# Designing a minibinder against a Brevundimonas DUF6950 protein

A surface crowded with arginine and lysine poses a chemical problem for a binder. These long, positively charged side chains can pair with acids, but they are flexible and well solvated, and burying them carries a cost. Such a site, spread over helices and loops, was the one addressed here on a DUF6950 domain-containing protein from Brevundimonas. All structures and binding outcomes described below came from computation, not from measurement.

Target sequence: MARETIRREAAVRACMARFNGKELRYGVADCVRLVGHSMHKLGVGAPLLKGVRYRSELGAAKALKGLGFADLAEAVDALGFVRIGAAMAWPGDIIAGPSREDGPFRLALSVAHEYGAVRTLAFGPTPDGRVICGVGKPDLSHPDVIAWRVAHG

Starting 65-residue binder: SEIVSQLSKEDQEFYNDFVEQLSEDSPLGLRLFENQMDAATTPEEGSAVIDDFLDNSFDYEDLDQ

Backbone model:
């Protein structure tokens, strides 16, 4: 088993341990914190909204604009990760897709659960109306999908 | 922690949300977080402890293995 595969599967497992099954709480348990934990466990990158506290989606959007970014994709680009085709994703890589709600964010971030991002770990709606972090099958054919290799430059 | 009441209102509300999440996720992580908050002697130090845990500098999910 390749050393990199072991590291990436461990990073996904850590993200699962911290976030899987947790209800969305902006600023504490949300897509920004989720992808931040993947980067932390892979030993690369930096927190996207470092040093900024927010407790709502609007607050997160204001924080993003205050740091000079137009959207979450621009913030991820600024960390220096290379954009890749989503089918090339490795476990732990960052995936952006269309936001699940009407709001200030066009994109929502997730973590590739396995190679090719066949499944992703993401905050998503449930039948009872709550938003819960879980493993699901993304629509990788959606034109707004972006993926990044989470790795040292 | 005595310094929690000295934090901004925003930081106090954030602290409460974070403590609730930790209490569900990692009792040992919560204990360590509160120990570090108790060691903080200024609001600035307390705010830095919160930032460290939020920015994933601390891997509390590993404590309950």
């Amino acid at each position: 088993m390749a050393r990199e595969t072991i590291r990436r599967e461990a990073a996904v497992r850590a993200c699962m341990a911290r976030f899987n099954g947790k209800e969305l709480r902006y600023g504490v348990a949300d897509c920004v914190r989720l992808v931040g934990h993947s980067m932390h466990k892979l030993g690369v990158g930096a927190p996207l909204l470092k040093g900024v506290r927010y407790r709502s989606e609007l607050g997160a959007a204001k924080a993003l604009k205050g740091l000079g970014f137009a959207d979450l994709a621009e913030a991820v680009d600024a960390l220096g990760f290379v954009r890749i085709g989503a089918a090339m994703a490795w476990p732990g890589d960052i995936i952006a897709g269309p936001s699940r709600e009407d709001g200030p964010f066009r994109l929502a971030l997730s973590v590739a659960h396995e190679y090719g991002a066949v499944r992703t770990l993401a905050f998503g709606p449930t039948p009872d109306g709550r938003v819960i972090c879980g493993v699901g099958k993304p629509d990788l054919s959606h034109p707004d999908v972006i993926a990044w290799r989470v790795a040292h430059g | 922690s005595e310094i929690v009441s000295q934090l901004s209102k925003e930081d106090q509300e954030f602290y409460n949300d974070f403590v609730e999440q930790l209490s569900e996720d990692s009792p040992l992580g919560l204990r360590l977080f509160e120990n570090q908050m108790d060691a903080a002697t200024t609001p600035e130090e307390g705010s830095a402890v919160i930032d460290d845990f939020l920015d994933n500098s601390f891997d509390y999910e590993d404590l309950d293995q």

The binder met the target with its second and fourth helices, largely through acidic side chains. It served as the first working design, and each variant was made from, and compared with, the working design of the moment.

1. Replacing aspartate 11 and aspartate 51 with lysines decreased predicted affinity. Both acids had formed salt bridges with the target's Arg53, so the change put positive charges where that arginine had found negative ones. Repulsion was a likely cause, although the variant could not be placed reliably on the target. The starting design was retained.

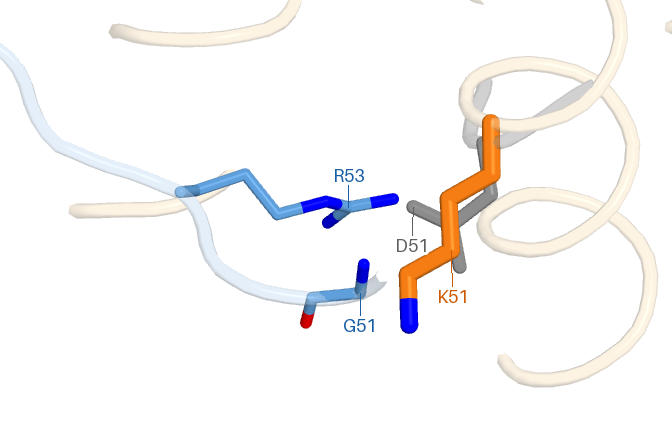
Aspartate 51 to lysine, with the variant laid onto the earlier pose, is shown with the old side chain in gray, the new one in orange and the target's Gly51 and Arg53 in blue. Throughout, dashed lines are the polar contacts of just the one model drawn; the text goes by what most predictions agree on, which may be fewer bonds.

2. Glutamine 21 to methionine, with aspartate 25 to histidine, left predicted affinity essentially unchanged. Methionine lay against the target's Val28, as glutamine had. Histidine gave up a salt bridge to the target's Lys22 but rested against both Lys22 and Arg18, while the binder's Asp59 lost its packing on the target's Lys41. Gains and losses may have cancelled, and neither replacement was kept.

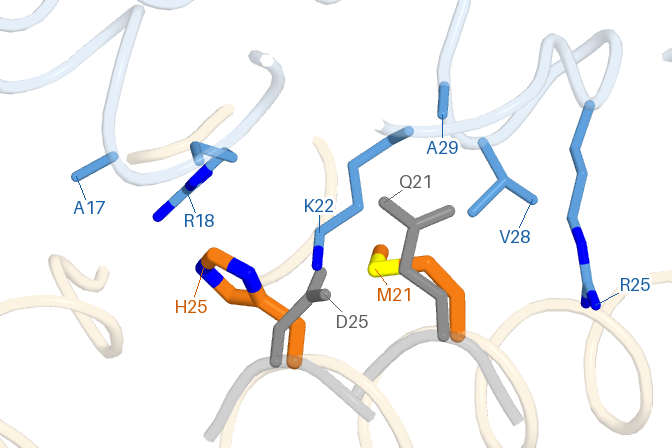
Glutamine 21 to methionine and aspartate 25 to histidine appear near the target's Arg18, Lys22 and Val28.

3. With aspartate 25 to histidine and serine 57 to isoleucine, predicted affinity increased. His25 left the target's Lys22 to pack against and hydrogen-bond with Arg18, as a neutral imidazole can. The binder's Glu24 switched its salt bridge from the target's Arg25 to Lys22, and its Phe58 reached the target's Phe19. Ser57 had only grazed the target's His40, and Ile57 made no lasting contact, though it may have favored the helix. Since histidine had brought no net gain alongside Met21, the credit belonged to the pair. This variant became the working design.

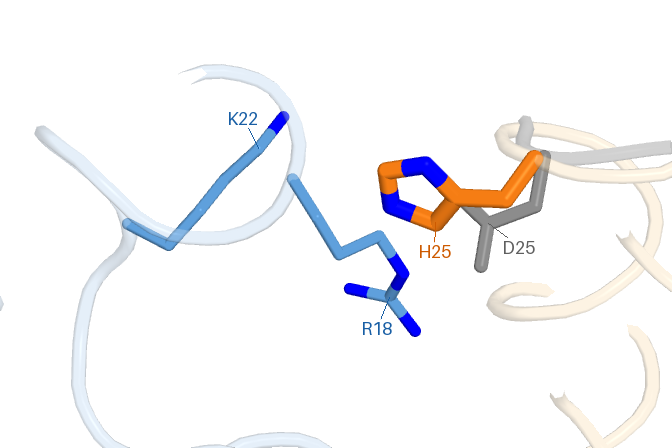
Aspartate 25 to histidine is shown with the target's Arg18 and Lys22, the old binder laid onto the new pose.

4. Glutamine 21 to histidine and leucine 54 to isoleucine brought a large decrease in predicted affinity. In the working design, Gln21 hydrogen-bonded to the target's Arg18 and touched Val28, while Leu54 lay against the target's Arg33. A rigid ring and a side chain branched close to the backbone may have fitted these places poorly, but no dependable model of the complex emerged. Both were dropped.

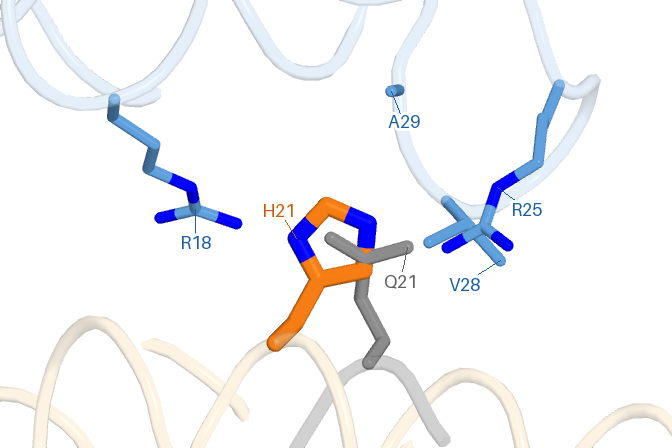
Glutamine 21 to histidine is drawn among the target's Arg18, Arg25 and Val28.

5. Predicted affinity fell steeply when phenylalanine 14 became tyrosine and aspartate 55 became glutamate. Phe14 had nestled against the target's Val28, Arg53 and Arg55, and Asp55 had touched Lys50 and hydrogen-bonded to the backbone of Gly51. An added hydroxyl or methylene could have disturbed a close fit, though the variant's position was too uncertain to tell. The working design stood.

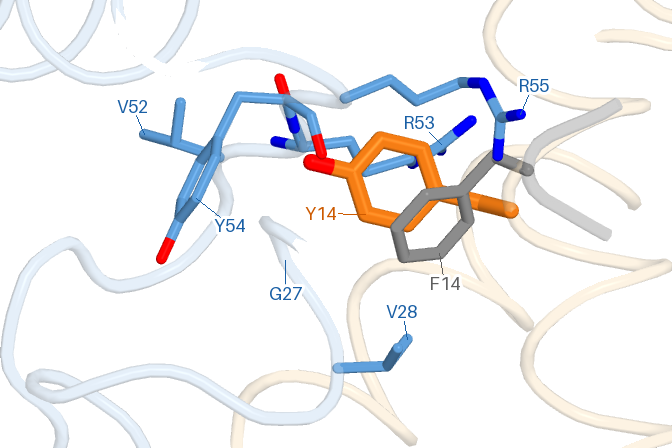
Phenylalanine 14 to tyrosine is shown by the target's Val28, Arg53 and Arg55, with the variant laid onto the earlier pose.

6. Phenylalanine 18 to alanine, together with leucine 32 to aspartate, greatly increased predicted affinity. Ala18 lost the ring's contact with the target's Val28, and position 32, in the third helix, had no persistent target contact before or after. Nearby, the binder's Phe14 moved from the target's Val28 to Tyr54, its Asp17 settled against Val28, and its Leu54 moved from Arg33 to Arg53. Removing bulk may have let the helices reseat, and the added acid may have suited the positive target, but the contacts alone did not explain the gain. Both replacements entered the working design.

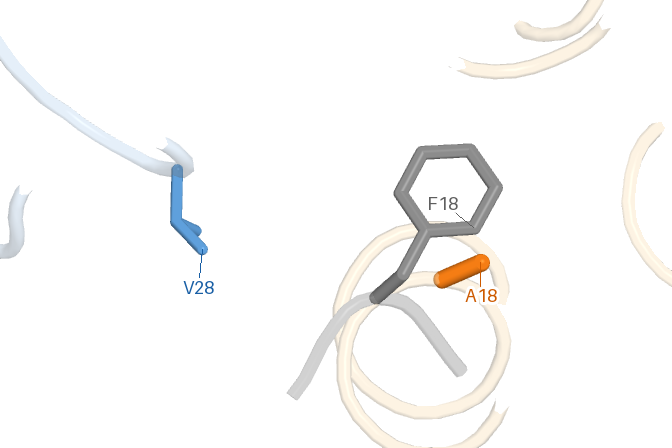
Phenylalanine 18 to alanine appears beside the target's Val28.

7. A sharp decrease in predicted affinity followed glutamate 20 to glutamine and aspartate 62 to alanine. Gln20 offered the target's Arg25 a hydrogen bond in place of a salt bridge. Ala62 lost aspartate's salt bridge to the target's Lys41, along with its hydrogen bond and packing at His40. The binder's Asp59 picked up a hydrogen bond to His40, but this apparently could not repay two lost charge pairs. The variant was set aside.

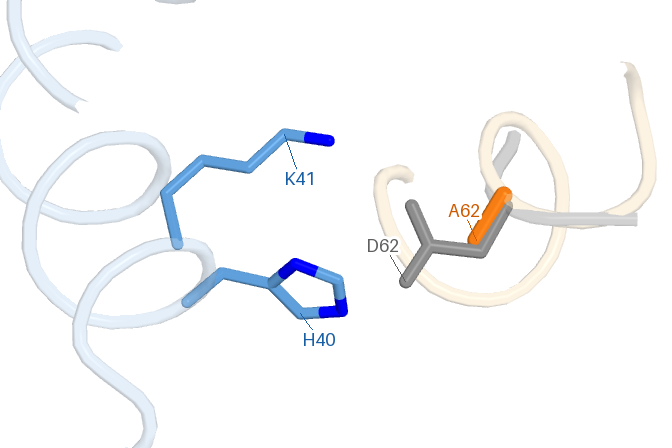
Aspartate 62 to alanine is shown next to the target's His40 and Lys41.

8. Changing histidine 25 to glutamate and serine 47 to threonine decreased predicted affinity greatly. His25 had engaged the target's Arg18, and Ser47 had hydrogen-bonded to Arg53, in part through backbone atoms. Glutamate offered charge but no ring, and threonine's methyl may have crowded the hydrogen bonds. With no trustworthy binding arrangement, these remained guesses, and neither replacement was adopted.

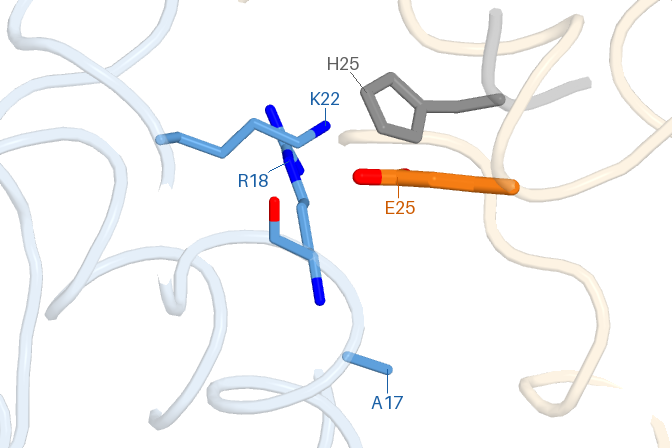
Histidine 25 to glutamate is drawn with the target's Ala17, Arg18 and Lys22.

9. Glutamate 20 to valine and aspartate 55 to leucine also produced a large drop in predicted affinity. The acids had supplied a salt bridge to the target's Arg25 and a hydrogen bond to its Gly51 backbone. Hydrocarbon side chains can supply neither, which may be why the variant found no well-defined position. Both acids stayed.

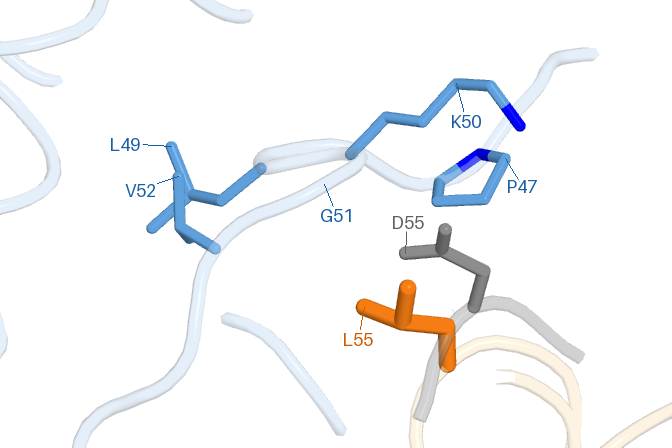
Aspartate 55 to leucine is shown near the target's Lys50 and Gly51, with the variant laid onto the earlier pose.

10. When glutamate 13 became lysine and phenylalanine 58 became aspartate, predicted affinity decreased markedly. Lys13 lost hold of the target's Arg55, although the binder's Glu10 took over the salt bridge. Phe58 had spanned the target's Phe19, Arg33, Gly36, His37 and His40. Asp58 kept only the histidines, adding a hydrogen bond to His37 and a salt bridge to Arg18, while the binder's His25 lost its hydrogen bond to that arginine. New polar contacts seemed a poor exchange for broad aromatic packing, and the variant was discarded.

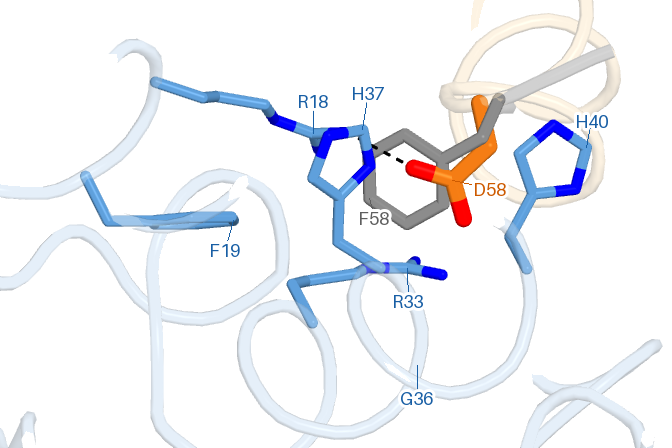
Phenylalanine 58 to aspartate appears among the target's Arg18, Phe19, His37 and His40.

11. Glutamate 13 to glutamine, paired with phenylalanine 14 to proline, sharply lowered predicted affinity. The original residues had paired with the target's Arg55 and covered its loop from Arg53 to Arg55. The variant lacked both charge and ring, and proline probably distorted the second helix. It could not be positioned with confidence and was not kept.

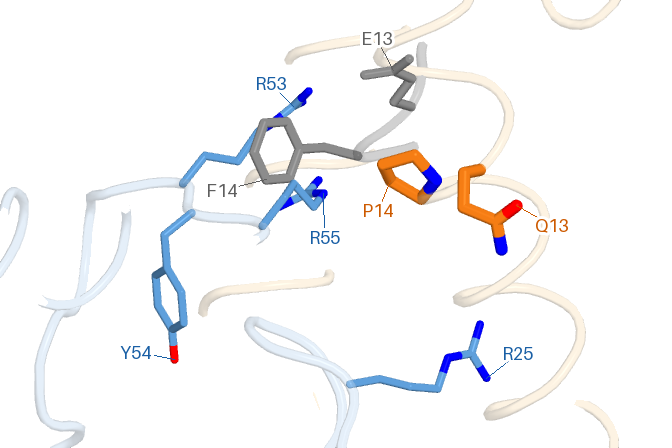
Glutamate 13 to glutamine and phenylalanine 14 to proline are shown by the target's Arg53, Tyr54 and Arg55.

12. For leucine 54 to tyrosine with phenylalanine 58 to leucine, predicted affinity decreased. Tyr54 rested on the target's Arg53, as leucine had. Leu58 still touched the target's His37 and His40 but no longer reached Phe19, Arg33 or Gly36, and the binder's Asp62 lost its salt bridge to the target's Lys41. Together with variant 10, this suggested that the size and shape of the ring at 58 mattered. The working design was unchanged.

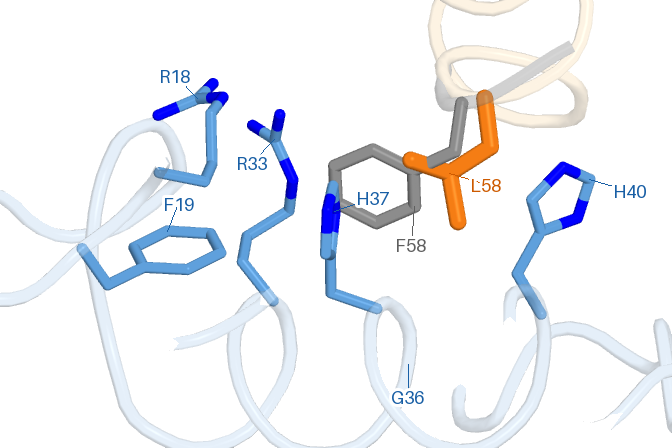
Phenylalanine 58 to leucine is drawn with the target's Phe19, Arg33, Gly36, His37 and His40.

13. Histidine 25 to tyrosine and isoleucine 57 to aspartate led to a large decrease in predicted affinity. Tyr25 lay against the target's Ala17 and Arg18 without histidine's hydrogen bond. Ile57, which by now packed on the target's Arg33, gave way to an acid paired with Lys50. The binder shifted, pulling its Phe14 off the target's Tyr54 and its Phe58 off Phe19. Those losses probably outweighed the new salt bridge, and both replacements were left behind.

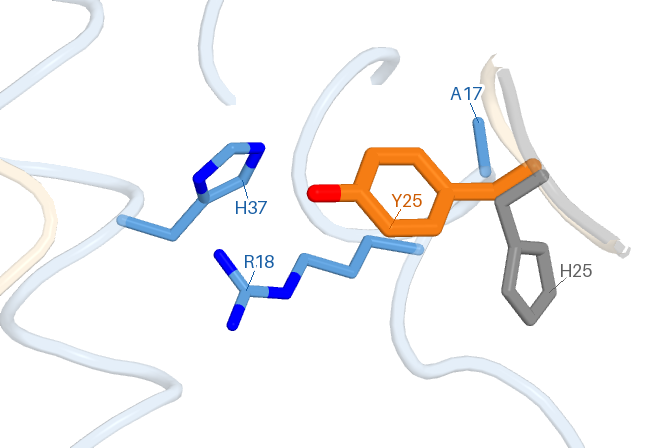
Histidine 25 to tyrosine is shown near the target's Ala17 and Arg18, the old binder laid onto the new pose.

14. Predicted affinity dropped far with phenylalanine 14 to lysine and histidine 25 to asparagine. Lysine put a positive charge where the ring had lain against the target's Arg53 and Arg55. Asparagine could still form hydrogen bonds but offered Arg18 less surface. Either might have hurt, and no reliable complex was obtained to separate them. Neither was carried forward.

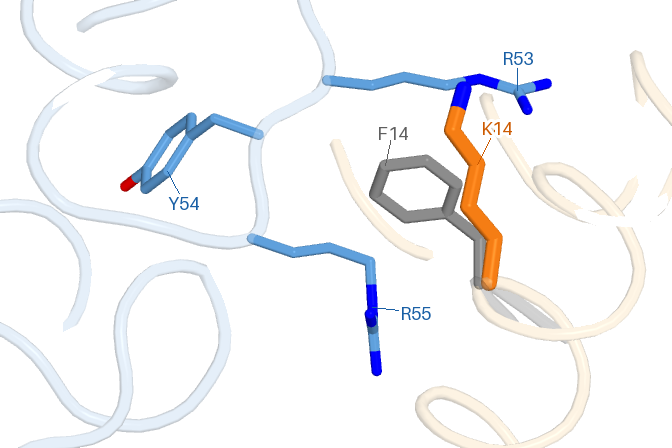
Phenylalanine 14 to lysine appears by the target's Arg53, Tyr54 and Arg55, with the variant laid onto the earlier pose.

15. Serine 47 to threonine, combined with aspartate 55 to glutamate, decreased predicted affinity by a wide margin. Glu55 preserved the hydrogen bond to the target's Gly51 backbone, but Thr47 lost serine's hydrogen bonds to Arg53 and only brushed it. The binder's Ile50, Phe14 and Glu13 also lost packing on the target's Arg53, Tyr54 and Arg55, respectively. Two conservative replacements thus seemed to loosen the hold on the whole loop, and the working design remained.

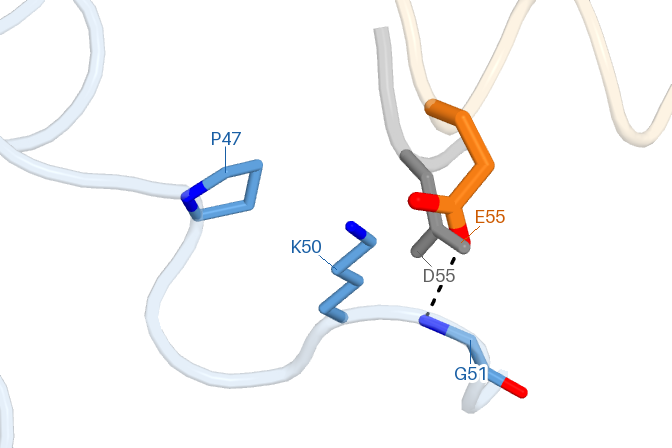
Aspartate 55 to glutamate is shown beside the target's Pro47, Lys50 and Gly51.

16. Aspartate 17 to proline and glutamate 20 to aspartate caused a steep decrease in predicted affinity. Asp17 had formed salt bridges with the target's Arg25 and Arg55 and touched Val28, whereas proline scarcely met them and may have strained the helix. Asp20 kept its charge but lost Arg25, presumably because it was too short. The variant was not adopted.

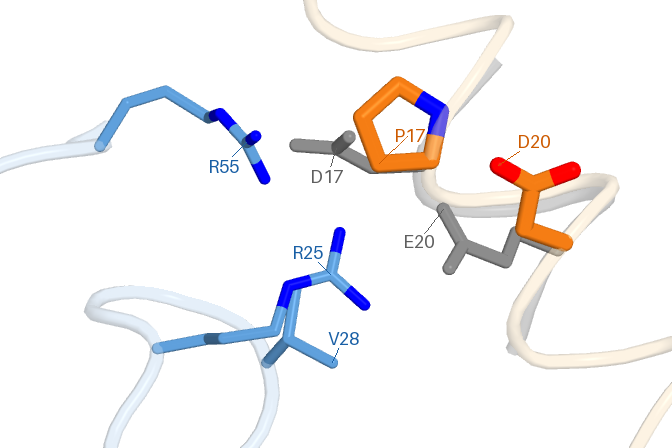
Aspartate 17 to proline and glutamate 20 to aspartate are drawn with the target's Arg25, Val28 and Arg55.

The best design was variant 6, with a confidently modelled interface and far higher predicted affinity than the start. It carried phenylalanine 18 to alanine, aspartate 25 to histidine, leucine 32 to aspartate and serine 57 to isoleucine.

Final sequence: SEIVSQLSKEDQEFYNDAVEQLSEHSPLGLRDFENQMDAATTPEEGSAVIDDFLDNIFDYEDLDQ

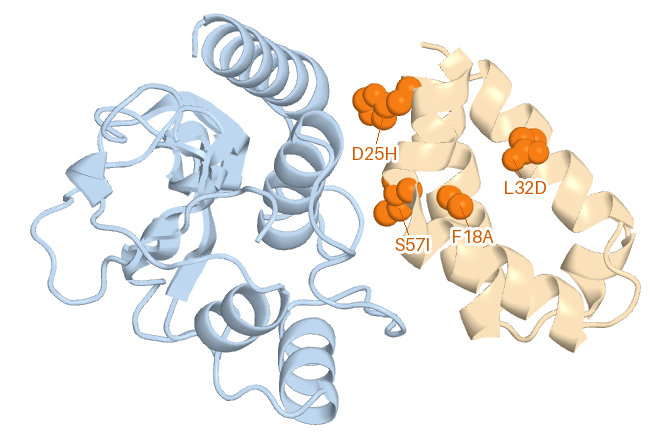
The final complex is shown with the target in pale blue, the binder in pale orange and the side chains that differ from the start as orange spheres.

Because replacements came in pairs, the lessons for single positions remained inferences. The predictions favored binder acids placed within reach of the target's basic residues: Asp11 and Asp51 at Arg53, Glu13 and Asp17 at Arg55, Asp17 and Glu20 at Arg25, Glu24 at Lys22, Glu61 at Arg18, and Asp62 at Lys41. Among these they favored rings, with the binder's Phe14 on the target's Arg53 to Arg55 loop, Phe58 spanning Phe19 to His40, and His25 at Arg18. Small polar Ser47 and Asp55 suited hydrogen bonding to the target's Arg53 and Gly51, while Leu54 and Ile57 supplied aliphatic packing on Arg53 and Arg33. Alanine at 18 was favored in company with aspartate at 32.

The predictions disfavored lysines facing the target's arginines, prolines in the second helix, and neutralizing or shortening the paired acids. They also weighed against trading ring packing for an extra salt bridge, and against even slight enlargement of the binder's side chains at 14, 47 and 55.